Designing a minibinder against a Bacillales phosphoesterase

This site on a phosphoesterase from Bacillales mixes strands, helix and loops, and sets nonpolar side chains right beside charged ones. A binder has to cover the greasy surface without depriving the polar groups of partners. The effects on binding described here, like the structures, come from computer prediction and have not been measured.

Target sequence: MKLVIMSDTHGNTTLIEQIKEQYADATFIHCGDSELQHNMSVLEDIHIVRGNCDMDCELPDEKVIELGQTKILVVHGHYHHVDRTPLNLVYRAKELGATIVCFGHTHIAGAEWIDDVLLINPGSLTSSRSAYKESYAVAVYEEQWHVQFINVNGEKKR

Starting binder, 88 residues: MSFSEEAIDAWLSKISDDIQRVDVDIEDDEENDVYRVTLKYRDGGFKRTAIFQVDKDDDFAEYPADELRERLEERGIKFEIRFRRPSR

At the start, the binder's third strand pairs with the target backbone at A111, W113 and D115, while its first helix lies against target S130, A131 and Y132. Each round mutates the parent sequence, meaning the best binder so far.

Round 1 changes K to Q at position 14 and A to D at position 50. With these in place, predicted binding is about the same as for the parent sequence. Both original residues only graze the target. In a different pose, binder Q14 has no steady contact and D50 sits near the like-charged target D115, with no evident net cost. Neither mutation is kept.

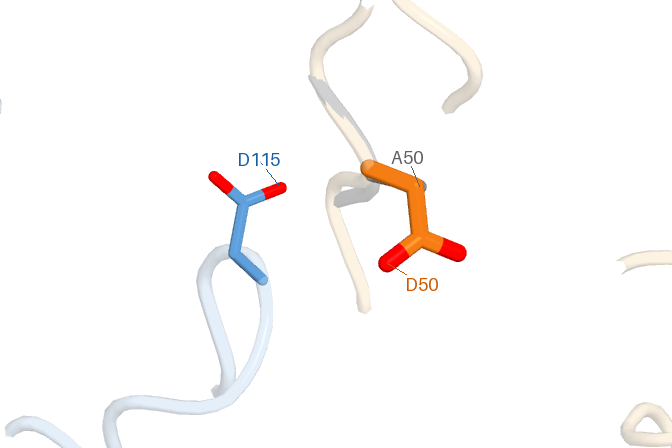
A to D at position 50 near target D115, with the old binder laid onto the new pose; old side chains are gray, new ones orange and target residues blue. Dashes in these pictures mark polar contacts in a single prediction; only those that persist from model to model count as bonds in the text.

Round 2 changes F to Y at position 46, in the third strand. The variant is predicted to perform on par with the parent sequence. The ring still rests on target L87 and I114 but leaves Y91. Binder A50 gains contact with target E112, and binder E6 loses a hydrogen bond to the target A131 backbone. The hydroxyl seems tolerated, but is not adopted.

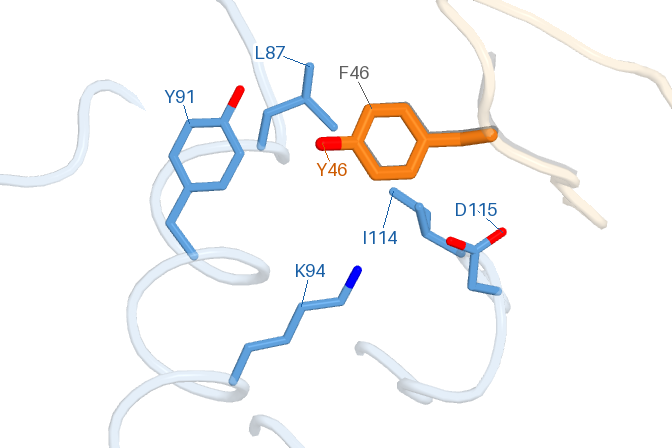
F to Y at position 46, with target L87, Y91, K94, I114 and D115.

Round 3 changes A to L at position 7, in the first helix. The modelled interaction is reinforced. The contacts do not explain why: binder A7 touched target Y132 and hydrogen-bonded to it through the backbone, whereas L7 has no steady partner. Binder A50 meets target E112, but that brought no gain in round 2. This variant becomes the parent sequence.

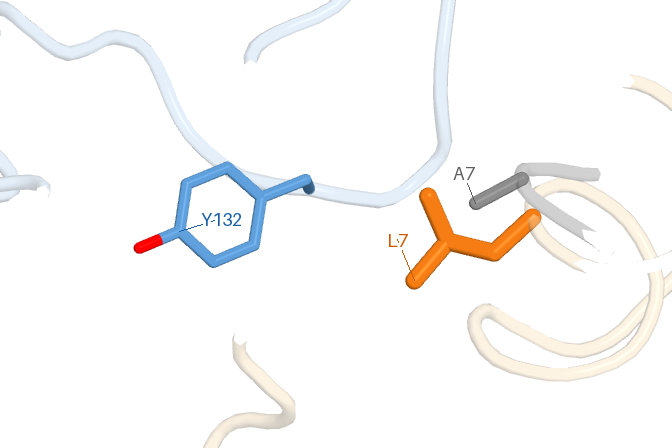
A to L at position 7, with target Y132.

Round 4 changes E to W at position 6 and Q to Y at position 53. The variant shows greatly reduced predicted binding, and no reliable pose emerges. Binder E6 lay against target S130, while Q53 rested on target F149 and hydrogen-bonded to its backbone. Either bulky ring may be hard to accommodate. Both are dropped.

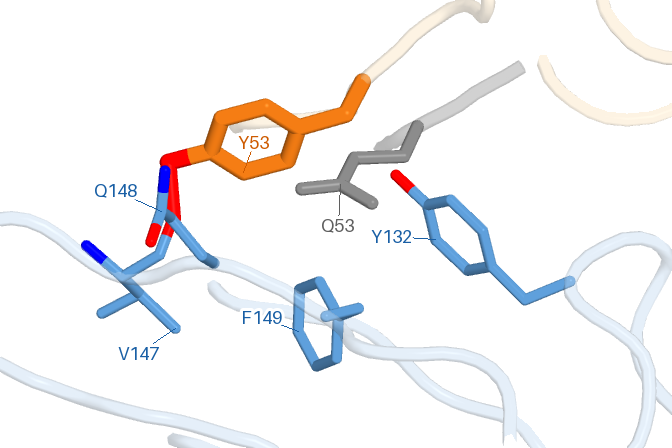
Q to Y at position 53, with target Y132, V147, Q148 and F149.

Round 5 changes A to I at position 50, in the third strand. Computed recognition of the target is poorer. Isoleucine touches target E112 as alanine did, but the pose shifts and binder Y41 loses its hydrogen bond to E112. A larger nonpolar group may sit badly beside that carboxylate, so alanine stays.

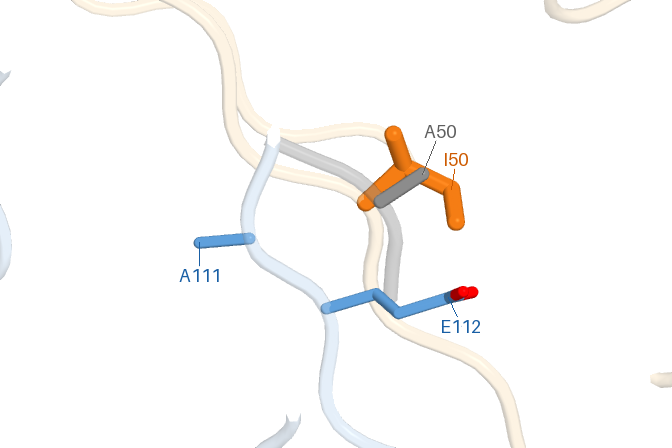
A to I at position 50, with target A111 and E112.

Round 6 changes D to M at position 29 and R to E at position 36, in the first and second strands. Predicted binding is weaker than for the parent sequence. Binder D29 brushed target Q148, and R36 brushed V147 and Q148. Neither replacement holds a contact, and binder Q53 loses its hydrogen bond to target F149. The pair is discarded, with their separate effects unknown.

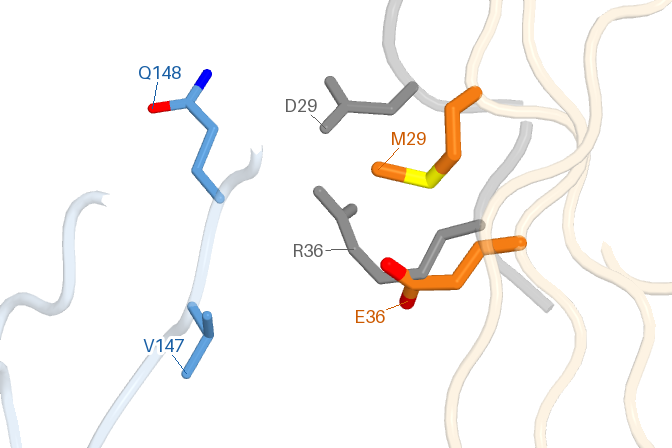
R to E at position 36 and D to M at position 29, with target V147 and Q148.

Round 7 changes F to V at position 46. The variant is predicted to perform worse than the parent sequence. Phenylalanine covered target L87, Y91 and I114, while valine only skims I114 and D115. Binder K47 also loses a hydrogen bond to target D115, and a new salt bridge from binder D57 to target K133 does not compensate. Since tyrosine was tolerated, this patch probably needs the reach of a ring. Phenylalanine stays.

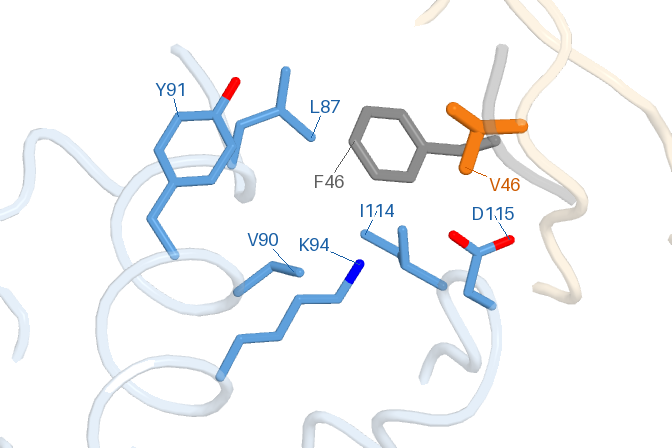
F to V at position 46, with target L87, V90, Y91, K94, I114 and D115.

Round 8 changes I to W at position 51 and D to F at position 55. The modelled interaction is severely undermined, leaving no trustworthy pose. Binder I51 paired backbones with target A111 and lay against it, while D55 lightly touched target K133 and N151. Tryptophan may crowd the strand pairing, or phenylalanine may suit those polar neighbours poorly. Neither is kept.

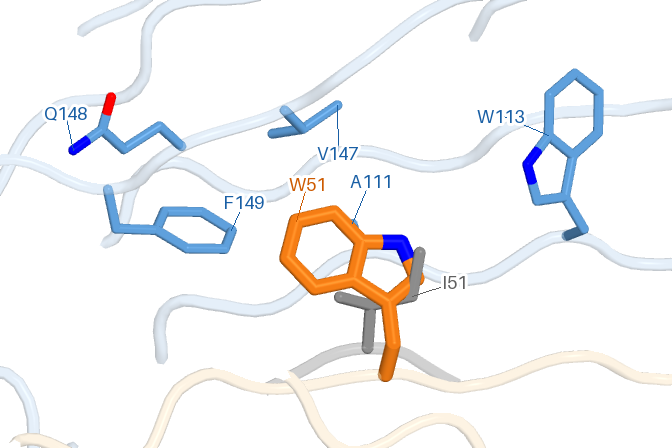
I to W at position 51, with target A111, W113, V147, Q148 and F149.

Round 9 changes E to A at position 6 and N to L at position 32, in a loop. The variant shows improved predicted binding. Binder position 6 moves from target S130 to Y132, touching it and making a backbone hydrogen bond to it. Binder L32 trades a hydrogen bond to target Q148 for packing against Q148 and I150, while binder F46 leaves target Y91. Added nonpolar contact at either mutated site could explain the gain. Both mutations enter the parent sequence.

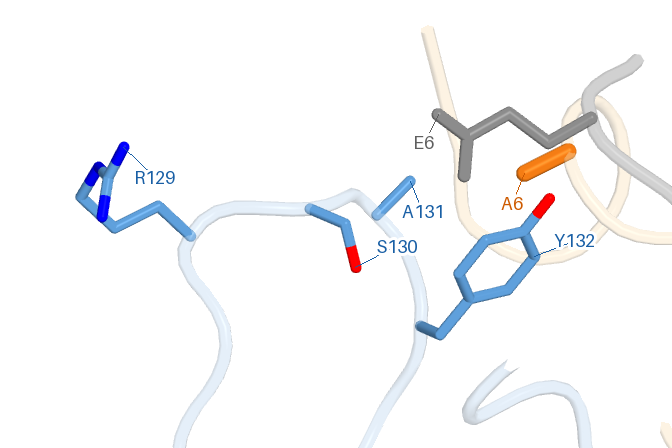
E to A at position 6, with target R129, S130, A131 and Y132.

Round 10 changes T to E at position 38, in the second strand. Predicted recognition is intact. Neither residue steadily contacts the target, which may be why the charge matters little. Binder R36 gains a hydrogen bond to the target V147 backbone, while binder L32 and T49 lose packing on target I150 and W113. The parent sequence stands.

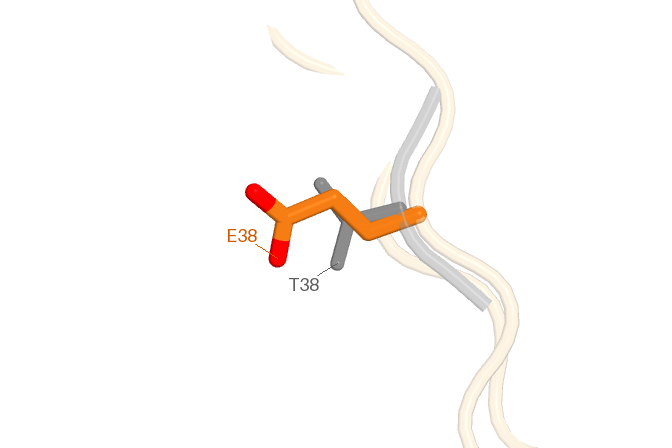
T to E at position 38, with no target residue close enough to draw.

Round 11 changes R to S at position 48, in the third strand. Predicted binding is much weaker, and the binder finds no dependable pose. Arginine formed a salt bridge with target E112 and lay against I114. Serine has neither the charge nor the length for this, which suggests that R48 anchors the interface. It is retained.

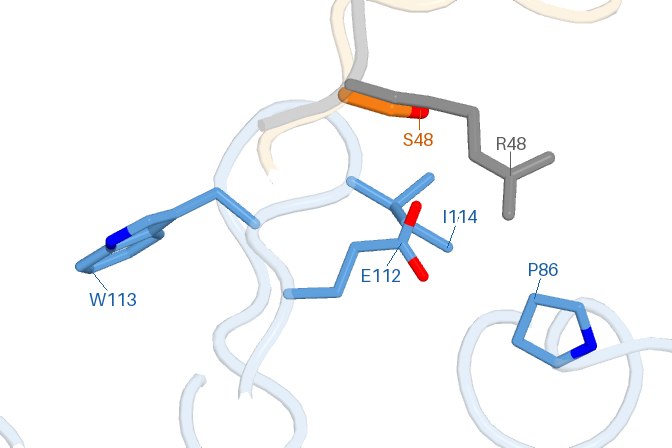
R to S at position 48, with the variant laid onto the earlier design's pose beside target P86, E112, W113 and I114.

Round 12 changes A to L at position 6 and L to P at position 32. In the model, the variant performs on par with the parent sequence. Binder L6 still touches target Y132 but lacks the backbone hydrogen bond, and binder L7, which had come to rest on Y132, leaves it. Binder P32 keeps target Q148 but not I150. These positions appear to allow some nonpolar variety, though neither mutation is adopted.

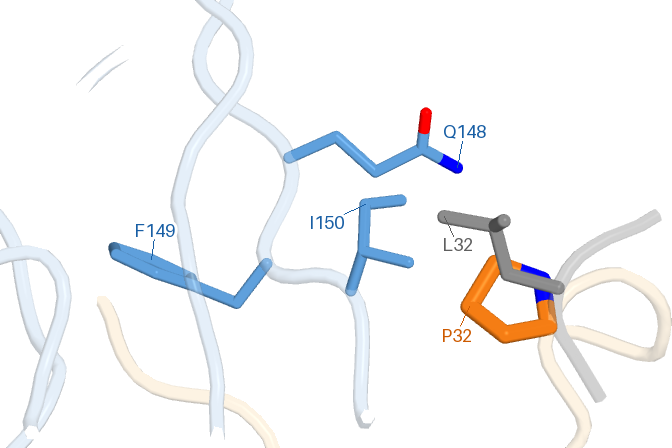
L to P at position 32, with target Q148, F149 and I150.

Round 13 changes R to E at position 36 and T to V at position 49. The predicted interaction is badly undermined. Binder V49 preserves the backbone pairing and packing with target W113, but E36 loses arginine's light touch on target V147 and Q148. The pose shifts, and binder L7, L32 and Q53 lose contacts to target Y132, I150 and F149. The echo of round 6 casts suspicion on E36 without clearing V49. Both are dropped.

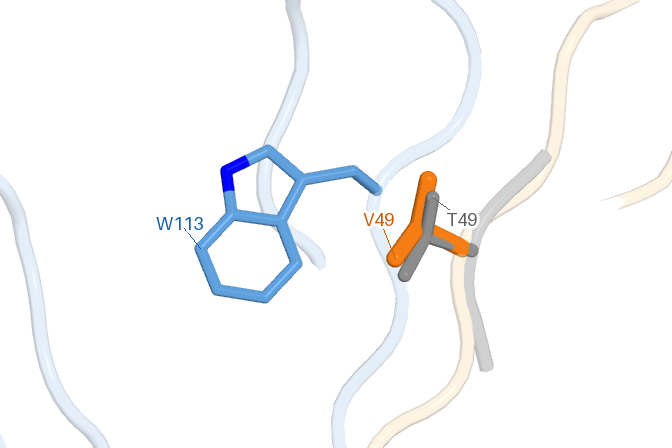
T to V at position 49, with target W113.

Round 14 changes R to K at position 36. The variant shows reduced predicted binding. Lysine grazes only target V147, and binder L7 and L32 lose target Y132 and I150, although binder F46 regains target Y91. Positive charge alone seems insufficient, so arginine's longer reach or guanidinium group may matter despite its faint contacts. R36 stays.

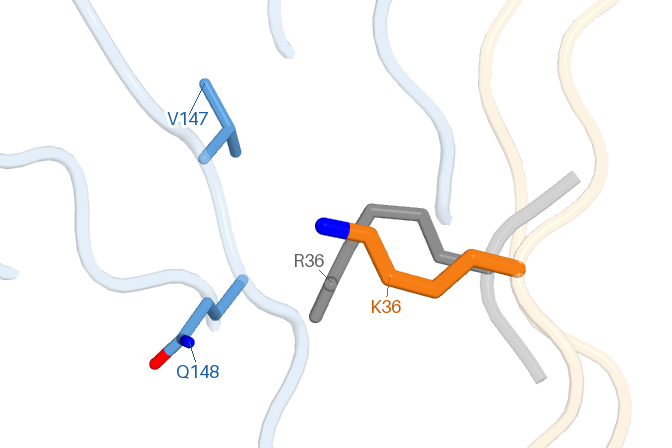
R to K at position 36, with target V147 and Q148.

Round 15 changes K to R at position 47 and D to A at position 55. Computed recognition is poorer. Binder R47 keeps the backbone bonds to target D115 and adds a salt bridge to D116. Binder A55, however, gives up a salt bridge to target K133 and a hydrogen bond to N151, and binder A6 loses packing on target Y132. The missing carboxylate is the likelier cause. The pair is discarded.

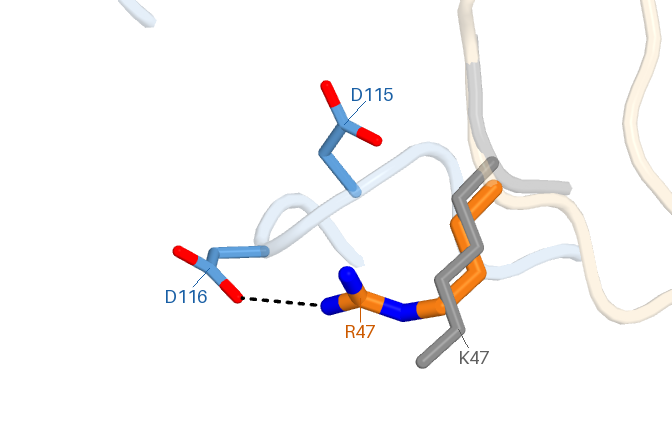
K to R at position 47, with target D115 and D116.

Round 16 changes F to Y at position 46 and K to R at position 47. With both in place, predicted binding is stronger than for the parent sequence. Their own contacts are unchanged: binder Y46 covers target L87 and I114, and R47 pairs with target D115, without the D116 bridge. The new contacts arise in the first helix, where binder A10 meets target Y132 and binder W11 packs against target I108 and hydrogen-bonds to the A109 backbone. Binder Y41 and A50 lose target E112, and binder I51 loses packing on target A111. Closer seating of the helix may explain the gain, which cannot be assigned to either mutation. Both are kept.

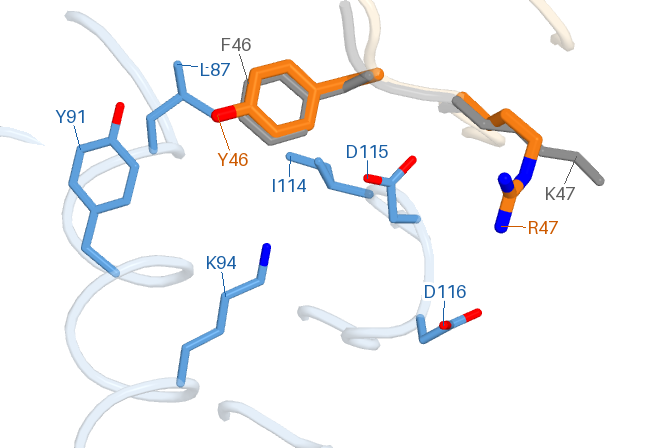
F to Y at position 46 and K to R at position 47, with target L87, Y91, K94, I114, D115 and D116.

This variant is the best overall, carrying A6, L7, L32, Y46 and R47. It is predicted to bind far better than the starting design, with a confidently modelled interface.

Final binder: MSFSEALIDAWLSKISDDIQRVDVDIEDDEELDVYRVTLKYRDGGYRRTAIFQVDKDDDFAEYPADELRERLEERGIKFEIRFRRPSR

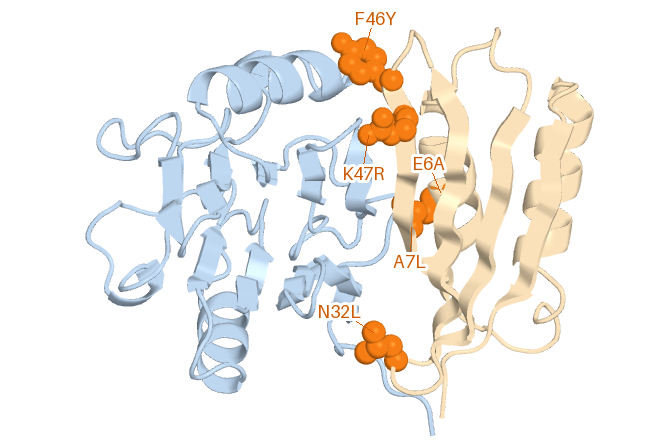
The whole final complex, with the target pale blue, the binder pale orange and side chains that differ from the start as orange spheres.

For this target, the predictions favor a strand that pairs binder positions 47, 49 and 51 with target D115, W113 and A111. Along it, they favor an aromatic ring at 46 over target L87 and I114, and arginine at 48 against target E112. Less directly, they support glutamine at 53 by target F149 and aspartate at 55 by target K133 and N151. The preferred helix presents nonpolar F3, A6, L7, A10 and W11 to the surface around target Y132 and I108. Leucine at 32 suits target Q148 and I150, and arginine is preferred at 36.

The predictions argue against valine at 46, serine at 48, isoleucine at 50 and lysine at 36. Glutamate at 36, alanine at 55 and large rings at 6, 51, 53 or 55 are also best avoided, although these were tested only alongside another mutation.